# Fitting a nanobody to a minor tail protein

How does a binder grip a surface made largely of leucines, prolines and glycines? This site on a minor tail protein offers few charged partners, so a nanobody must fit greasy patches and find hydrogen bonds along exposed backbone. Every structure and binding outcome here is computed, with no experimental measurement behind it.

Target: MSELAASLERIVTALEAAGVSATTDARNLNPPCAWVTVADVTTPTLCGGYQVRAAVCLIAGDFGSGQSLGALGELLDKAAEVVTFDEPVKPMTVTPPGVGVALPALVITTTT

Starting nanobody: EVQLVESGGGLVQAGGSLRLSCVASGIDISSHIIAWYRQPPGNERDWVATILGSRLFYADSVKGRFTVSRDNAKNTLYLQMNSLEPEDTATYYCWDFEFDIWGQGTLVTVSS

This is the structural model for those sequences.
């Protein structure tokens, strides 16, 4: 298992310990849940090191499912206990690989 | 039918202020997650700010200068933009996270 893959799985483990169902495999999404993936491959240093940013995508359901505000608020509160929010949380659409549809998500960026 | 209509855009000098409005119909904005996005000329849409219940989130580039507020009686979301810079020039949109519905946008031009 690569260092990156291991880092993503540690985030999944932390989220599940806080009561957030989480996965790195988009085919295992069972909302309300977190989909954990690589956000960006930007290197933040000039001395040859790099940091990989992970995205924690909080998903309450498909578009138009109702009650997203309450469900996502709960997921946010739990996620905040176990991951650092490197940037302000932003709402966006994500299209997880192999799912084939766009889903509404609140995206947390965290550095591994 | 769910609609979002932005207004309040215009031409303003750097350092000036504008207030944008997003009037919603067909939904109650107090129970939805609504975001402001902007699209600079020749660029992709960028997230600006989000209201999620009583929580407010801002992109780092606008934090301290822009303020979101909501008037539930008018079913209207506002974006107060202060200390405007030429880099704030864009078409501004509001977006309903739940329904994936965008307004038509309002153009803000900041001249130096």
């Amino acid at each position: 298992m690569s260092e990156l893959a291991a880092s993503l799985e540690r985030i999944v483990t932390a989220l599940e310990a806080a009561g957030v169902s989480a996965t790195t495999d988009a085919r295992n999404l069972n909302p309300p849940c977190a989909w954990v993936t690589v956000a960006d491959v930007t290197t933040p240093t000039l001395c040859g090191g790099y940091q990989v940013r992970a995205a924690v995508c909080l998903i309450a359901g498909d578009f138009g499912s109702g009650q997203s505000l309450g469900a996502l608020g709960e997921l946010l509160d739990k996620a905040a206990e176990v991951v650092t929010f490197d940037e302000p949380v932003k709402p966006m659409t994500v299209t997880p690989p192999g799912v084939g549809v766009a889903l509404p998500a609140l995206v947390i960026t965290t550095t591994t | 039918e769910v609609q979002l209509v932005e207004s309040g855009g215009g031409l303003v000098q750097a350092g000036g202020s504008l207030r944008l409005s997003c009037v919603a119909s067909g939904i109650d904005i107090s129970s939805h997650i609504i975001a402001w996005y902007r699209q600079p000329p020749g660029n992709e849409r960028d997230w600006v700010a989000t209201i999620l219940g009583s929580r407010l989130f801002y992109a780092d580039s606008v934090k301290g200068r822009f303020t979101v507020s909501r008037d539930n009686a008018k079913n209207t979301l506002y974006l107060q933009m202060n200390s405007l810079e030429p880099e704030d020039t864009a078409t501004y949109y509001c977006w309903d996270f739940e329904f994936d519905i965008w307004g038509q946008g309002t153009l803000v031009t900041v001249s130096s």

Numbering runs sequentially along each chain, without an antibody scheme. Each round edits the best nanobody design so far and is judged against it.

## Round 1: glutamate 98 to aspartate

Glu98, in CDR3, hydrogen-bonds to target Gly64, Ser65, Gly66 and Ser68. Does shortening it help, hurt or change nothing?

Prediction: It helps, and Asp98 is carried forward. The bonds to Gly64 and Ser68 survive, and binder Ile33 and Phe97 now meet Ser68 too. The shorter acid may let the surfaces settle closer.

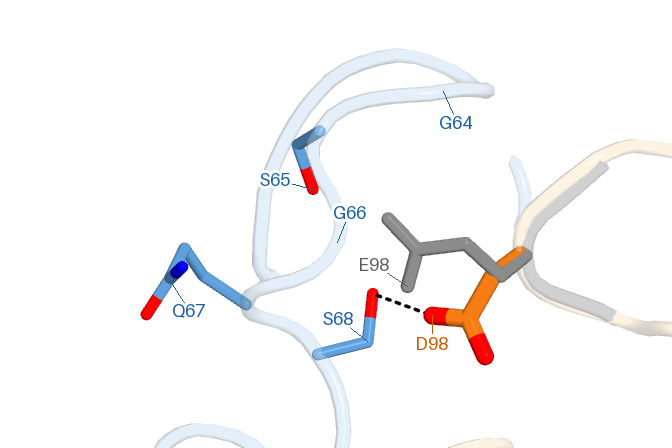
Glutamate 98 to aspartate beside target Gly64 to Ser68, with the old side chain gray, the new one orange and the target blue. These views use one predicted model apiece and draw its polar contacts as dashes; the text goes by what most predictions agree on, which may be fewer bonds.

## Round 2: isoleucine 33 to leucine

Ile33, in CDR1, rests against target Ser68 and Leu69. Is the leucine variant predicted to bind better?

Prediction: No, far worse. No reliable binding arrangement emerges. These residues are isomers, so shape probably matters here beyond greasiness.

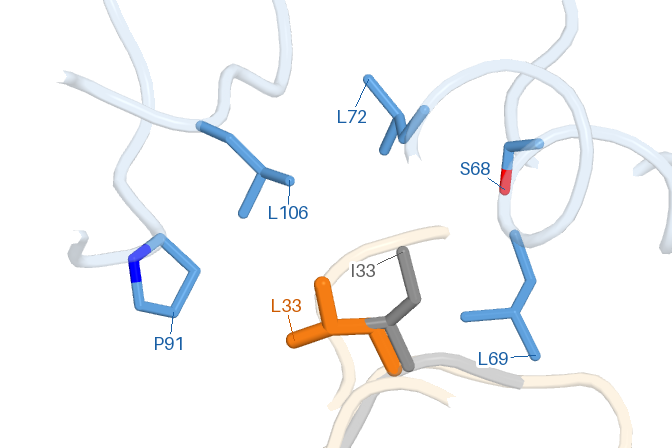
Isoleucine 33 to leucine near target Ser68, Leu69 and Leu72.

## Round 3: phenylalanine 99 to glutamine

Phe99, in CDR3, lies against target Gly64. Does glutamine tighten or loosen the modelled complex?

Prediction: Neither, and Phe99 stays. Gln99 only grazes target Phe63 and Gly64, and binder Ile33 and Phe97 leave Ser68. The ring apparently contributes little.

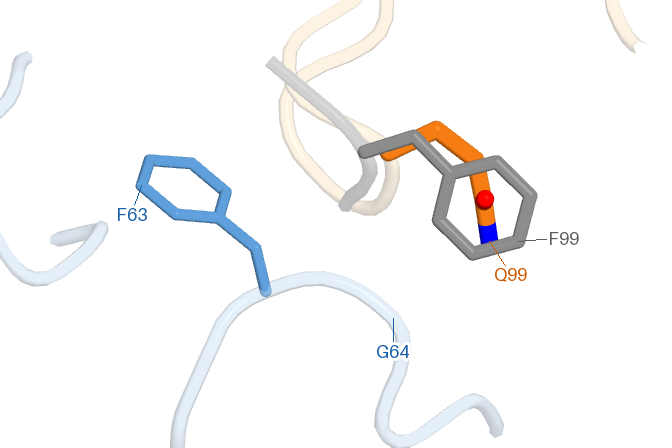
Phenylalanine 99 to glutamine near target Phe63 and Gly64.

## Round 4: threonine 50 to phenylalanine, leucine 52 to isoleucine

In CDR2, Thr50 touches target Pro91, while Leu52 meets target Leu69 and Leu106. Where does this variant land relative to the best design so far?

Prediction: Far below it, without a dependable docking position. The ring may crowd Pro91, or the shifted branch may fit poorly; the pair cannot tell us which.

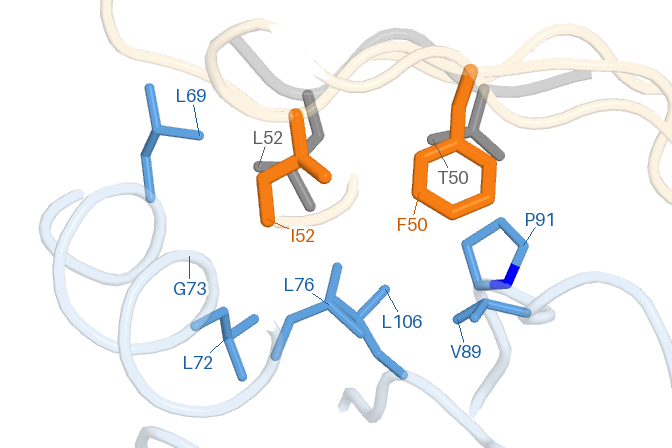
Threonine 50 to phenylalanine and leucine 52 to isoleucine near target Leu69, Pro91 and Leu106.

## Round 5: serine 31 to threonine, aspartate 100 to asparagine

Ser31, in CDR1, brushes target Leu69, and Asp100, in CDR3, leans on target Phe63. Do these edits strengthen predicted binding?

Prediction: Yes, and both are kept. Thr31 skims target Gly66 and Leu69, while Asn100 stays on Phe63. A neutral amide may suit that ring better than an acid, but neither edit can take sole credit.

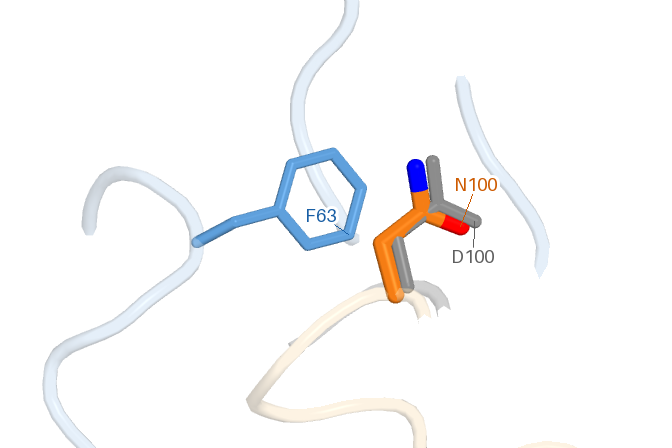
Aspartate 100 to asparagine beside target Phe63.

## Round 6: isoleucine 33 to tyrosine, glycine 53 to arginine

Ile33 sits against target Ser68 and Leu69, and Gly53, in CDR2, just reaches Leu69. Are these edits helpful, harmful or neutral?

Prediction: Very harmful. The model cannot place the nanobody with confidence. Both edits add bulk near the target's helix, and either could obstruct it.

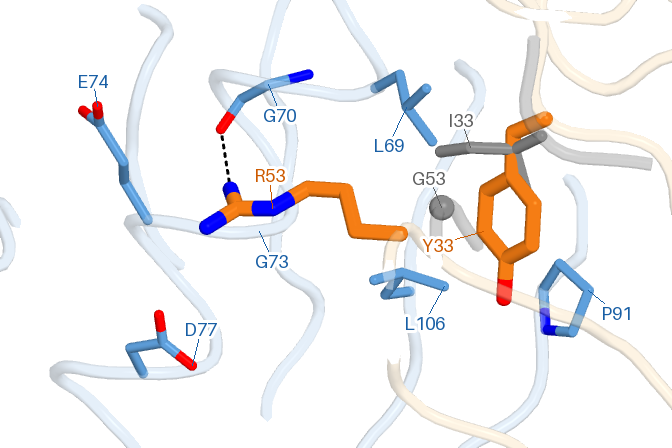
Isoleucine 33 to tyrosine and glycine 53 to arginine near target Leu69, Gly73 and Asp77.

## Round 7: aspartate 98 to serine

Asp98 bonds with target Gly64 and Ser68 and touches Gly66. Should serine make the better binder in the model?

Prediction: No, a much poorer one, with no trustworthy complex. Serine probably lacks the reach and hydrogen-bond accepting strength of the carboxylate.

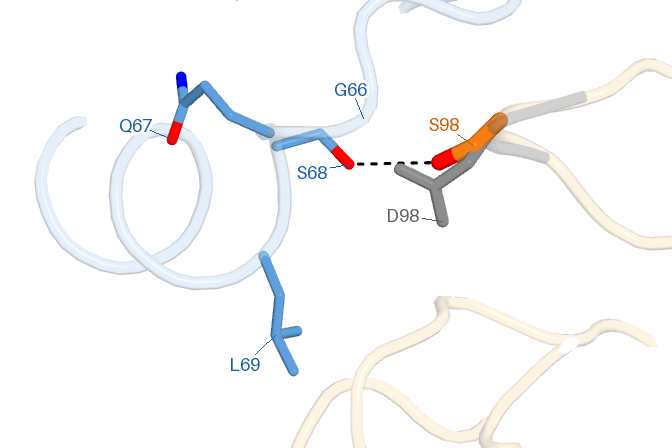
Aspartate 98 to serine near target Gly66 to Leu69.

## Round 8: phenylalanine 97 to serine, phenylalanine 99 to aspartate

In CDR3, Phe97 nestles among target Leu72, Pro91, Pro104, Ala105 and Leu106, while Phe99 covers Gly64 and Gly66. Does the computed complex tighten or loosen?

Prediction: It loosens. Ser97 merely grazes target Thr93 and Pro104. Asp99 bonds to target Ser65, but binder Asp98 loses its bonds to Gly64 and the Ser68 side chain. Round 3 makes the lost ring at 97 the likelier cause, though the new charge may contribute.

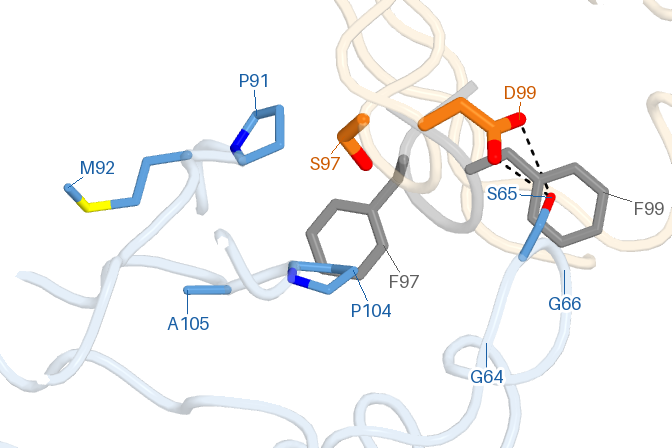
Phenylalanine 97 to serine and phenylalanine 99 to aspartate near target Ser65, Pro91 and Pro104.

## Round 9: alanine 35 to leucine

Ala35, in CDR1, hardly reaches target Pro91. Does leucine place above or below the best design so far?

Prediction: On par, so Ala35 remains. Leu35 presses on Pro91, but the nanobody shifts, and its Tyr37, Trp47 and Thr50 lose that proline. Binder Thr31 gains bonds to the target backbone at Gly66, Ser68 and Leu69. Gains and losses seem to cancel.

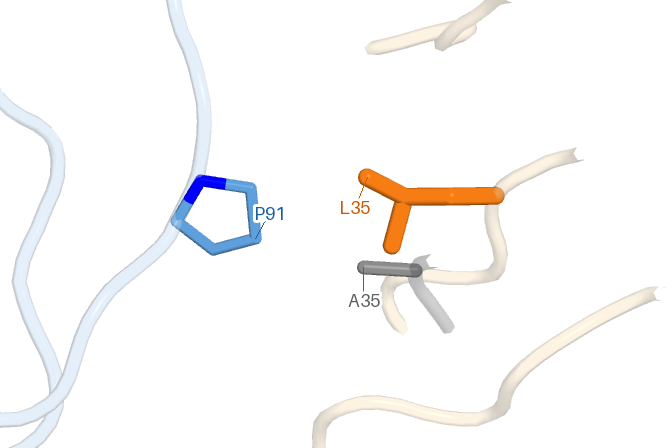
Alanine 35 to leucine beside target Pro91.

## Round 10: aspartate 98 to glutamate

Asp98 holds target Gly64, Gly66 and Ser68. With Thr31 and Asn100 now present, does glutamate bring stronger modelled binding?

Prediction: No, binding weakens. Glu98 spreads hydrogen bonds across target Gly64, Ser65, Gly66 and Ser68, while binder Phe99 leaves Gly66. As in round 1, the shorter acid wins, perhaps because it has less flexibility to give up.

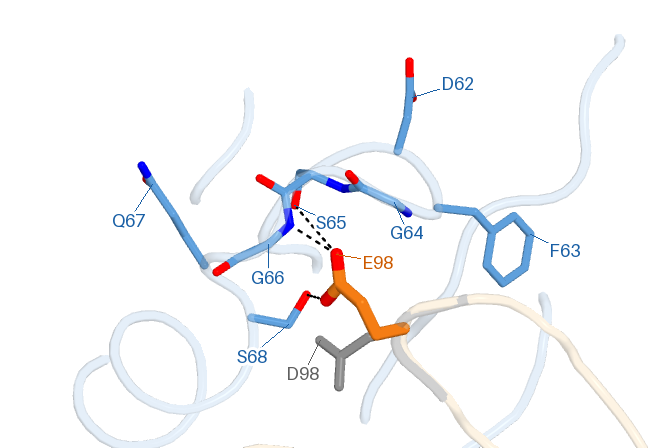
Aspartate 98 to glutamate along target Asp62 to Ser68.

## Round 11: leucine 52 to methionine

Leu52 lies between target Leu69 and Leu106. Will methionine help, hurt or leave things level?

Prediction: It helps, and Met52 is carried forward. It keeps both leucines and adds target Leu72, although binder contacts with Val89 and Gly66 fade. A long, unbranched chain probably threads further into this greasy cluster.

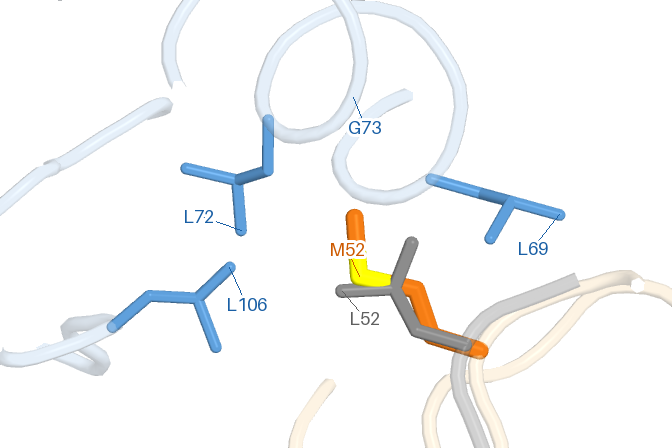
Leucine 52 to methionine among target Leu69, Leu72 and Leu106.

## Round 12: tyrosine 58 to phenylalanine

Tyr58, in CDR2, has only glancing contact with target Pro88. Is phenylalanine expected to bind better?

Prediction: No, comparably, and Tyr58 stays. Phe58 is just as peripheral, suggesting the hydroxyl does little for the interface.

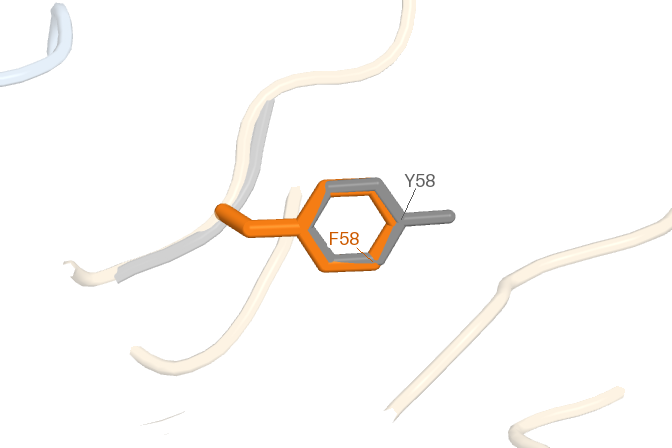
Tyrosine 58 to phenylalanine, with no target residue close enough to draw.

## Round 13: phenylalanine 97 to isoleucine

Phe97 spans target Leu72, Pro91 and Pro104 to Leu106. Does isoleucine make the modelled complex tighter or looser?

Prediction: Much looser. Ile97 retains only the prolines, and binder Ile33 picks up Leu72. The hollow appears to need a broad ring. The contacts do not explain why this loss exceeds that of round 8.

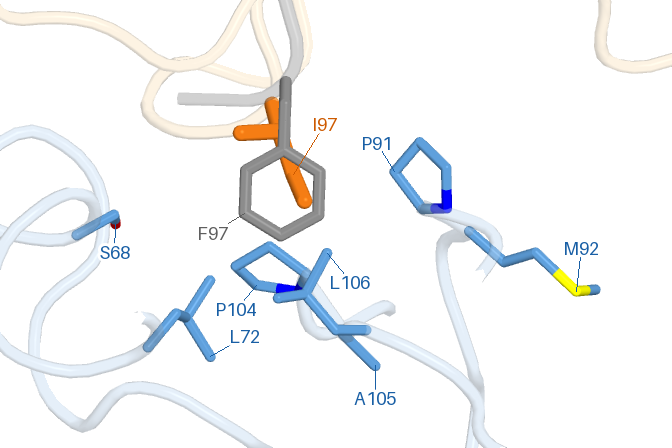
Phenylalanine 97 to isoleucine among target Leu72, Pro91 and Pro104 to Leu106.

## Round 14: arginine 55 to asparagine, aspartate 98 to asparagine

Arg55, in CDR2, touches target Gly73 and forms a salt bridge with Asp77. Asp98 bonds to target Gly64 and Ser68. Where does this pair of edits land?

Prediction: Far below the best design so far, with no convincing placement. Both positions lose their charge, and either loss might be responsible.

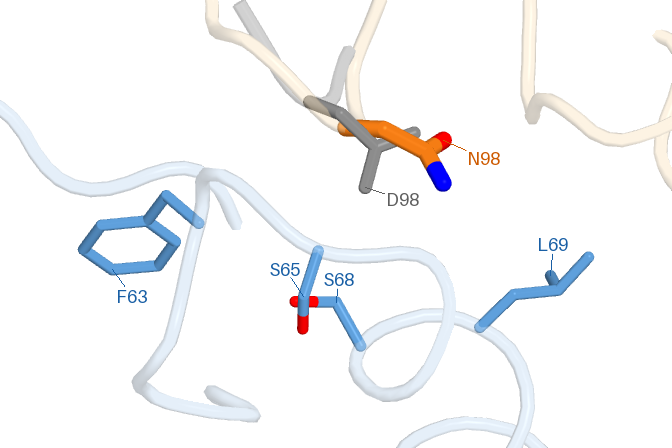
Aspartate 98 to asparagine near target Phe63, Ser65 and Ser68.

## Round 15: isoleucine 33 to tyrosine, tyrosine 58 to leucine

Ile33 contacts target Ser68 and Leu69, while Tyr58 skirts Pro88. Does computed binding grow stronger?

Prediction: No, it weakens sharply, leaving the complex uncertain. Rounds 2 and 6 cast suspicion on replacing Ile33, though tyrosine is never tested there alone.

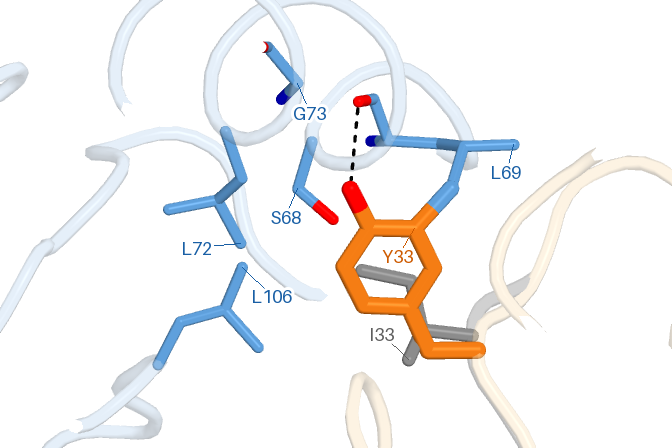
Isoleucine 33 to tyrosine near target Ser68, Leu69 and Leu72.

## Round 16: tryptophan 95 to serine, asparagine 100 to aspartate

Trp95, in CDR3, lies across target Pro91, Met92 and Thr93, and Asn100 meets Phe63. Do the edits help, hurt or neither?

Prediction: They hurt. Asp100 still meets Phe63, but Ser95 has no lasting target contact, and binder Tyr37 and Thr50 release Pro91. New contacts elsewhere do not compensate. Losing the large ring plausibly undermines the grip on this strand, though the restored charge may also cost something.

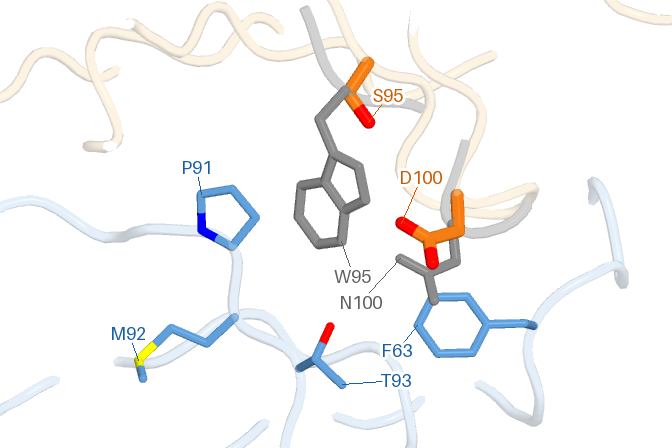
Tryptophan 95 to serine and asparagine 100 to aspartate near target Phe63 and Pro91 to Thr93.

## Round 17: threonine 31 to leucine

Thr31 lightly touches target Leu69. Is the leucine variant the better predicted binder?

Prediction: No, about equal, so Thr31 stays. Leu31 also only brushes Leu69, so its extra greasy surface probably goes unused.

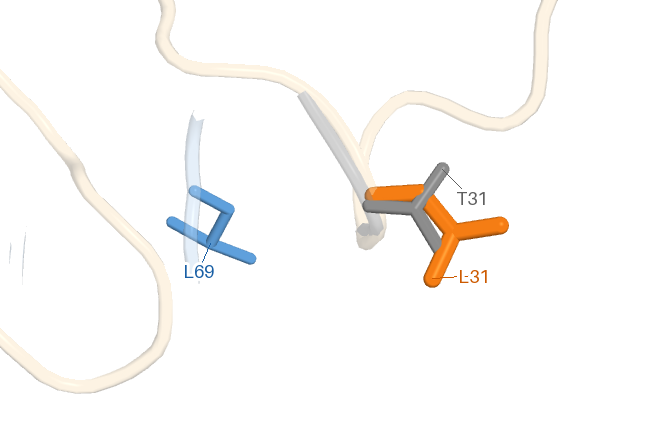
Threonine 31 to leucine near target Leu69.

## Round 18: threonine 31 to isoleucine, serine 54 to glycine

Thr31 grazes target Leu69, and Ser54, in CDR2, has no persistent partner. Does the modelled complex tighten or loosen?

Prediction: Neither, and the edits are not kept. Ile31 and Gly54 repeat the old contact pattern, suggesting that both positions are tolerant.

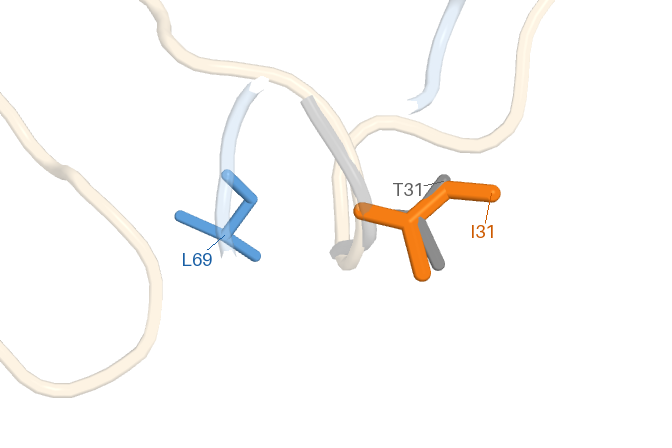
Threonine 31 to isoleucine near target Leu69.

## What this target wants from a binder

The best design overall comes from round 11. It carries Thr31, Met52, Asp98 and Asn100, and is predicted to bind far better than the start, with a confidently modelled interface.

Final nanobody: EVQLVESGGGLVQAGGSLRLSCVASGIDISTHIIAWYRQPPGNERDWVATIMGSRLFYADSVKGRFTVSRDNAKNTLYLQMNSLEPEDTATYYCWDFDFNIWGQGTLVTVSS

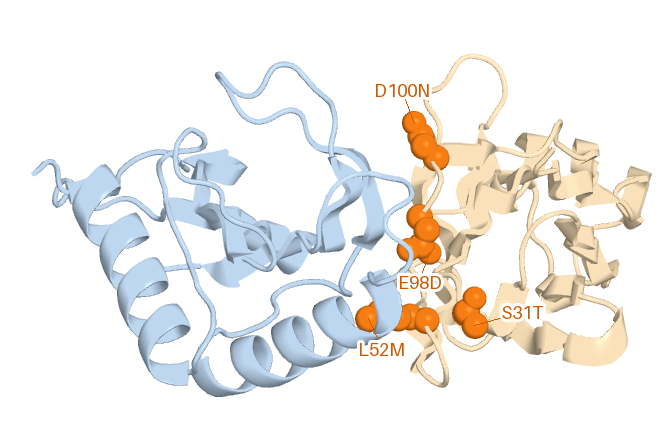
The final complex, with the target pale blue, the binder pale orange and side chains that differ from the start as orange spheres.

The predictions favor closely fitted hydrophobic side chains: Ile33 against target Ser68 and Leu69, flexible Met52 among Leu69, Leu72 and Leu106, and aromatic Phe97 between helix and strands. They also favor a short acid, Asp98, beside target Gly64 and Ser68.

Less directly, paired edits support keeping binder Trp95 over target Pro91 to Thr93, Arg55 opposite Asp77, compact Thr50 on Pro91 and neutral Asn100 by Phe63. Framework Tyr37, Trp47 and Asp60 complete the modelled grip around target Pro88 to Pro91, but go untested.

Binder positions 31, 54, 58 and 99 tolerate some change without predicted gain. The predictions argue against reshaping Ile33, shrinking the rings at 95 and 97, replacing Asp98, or adding contacts at the expense of fit.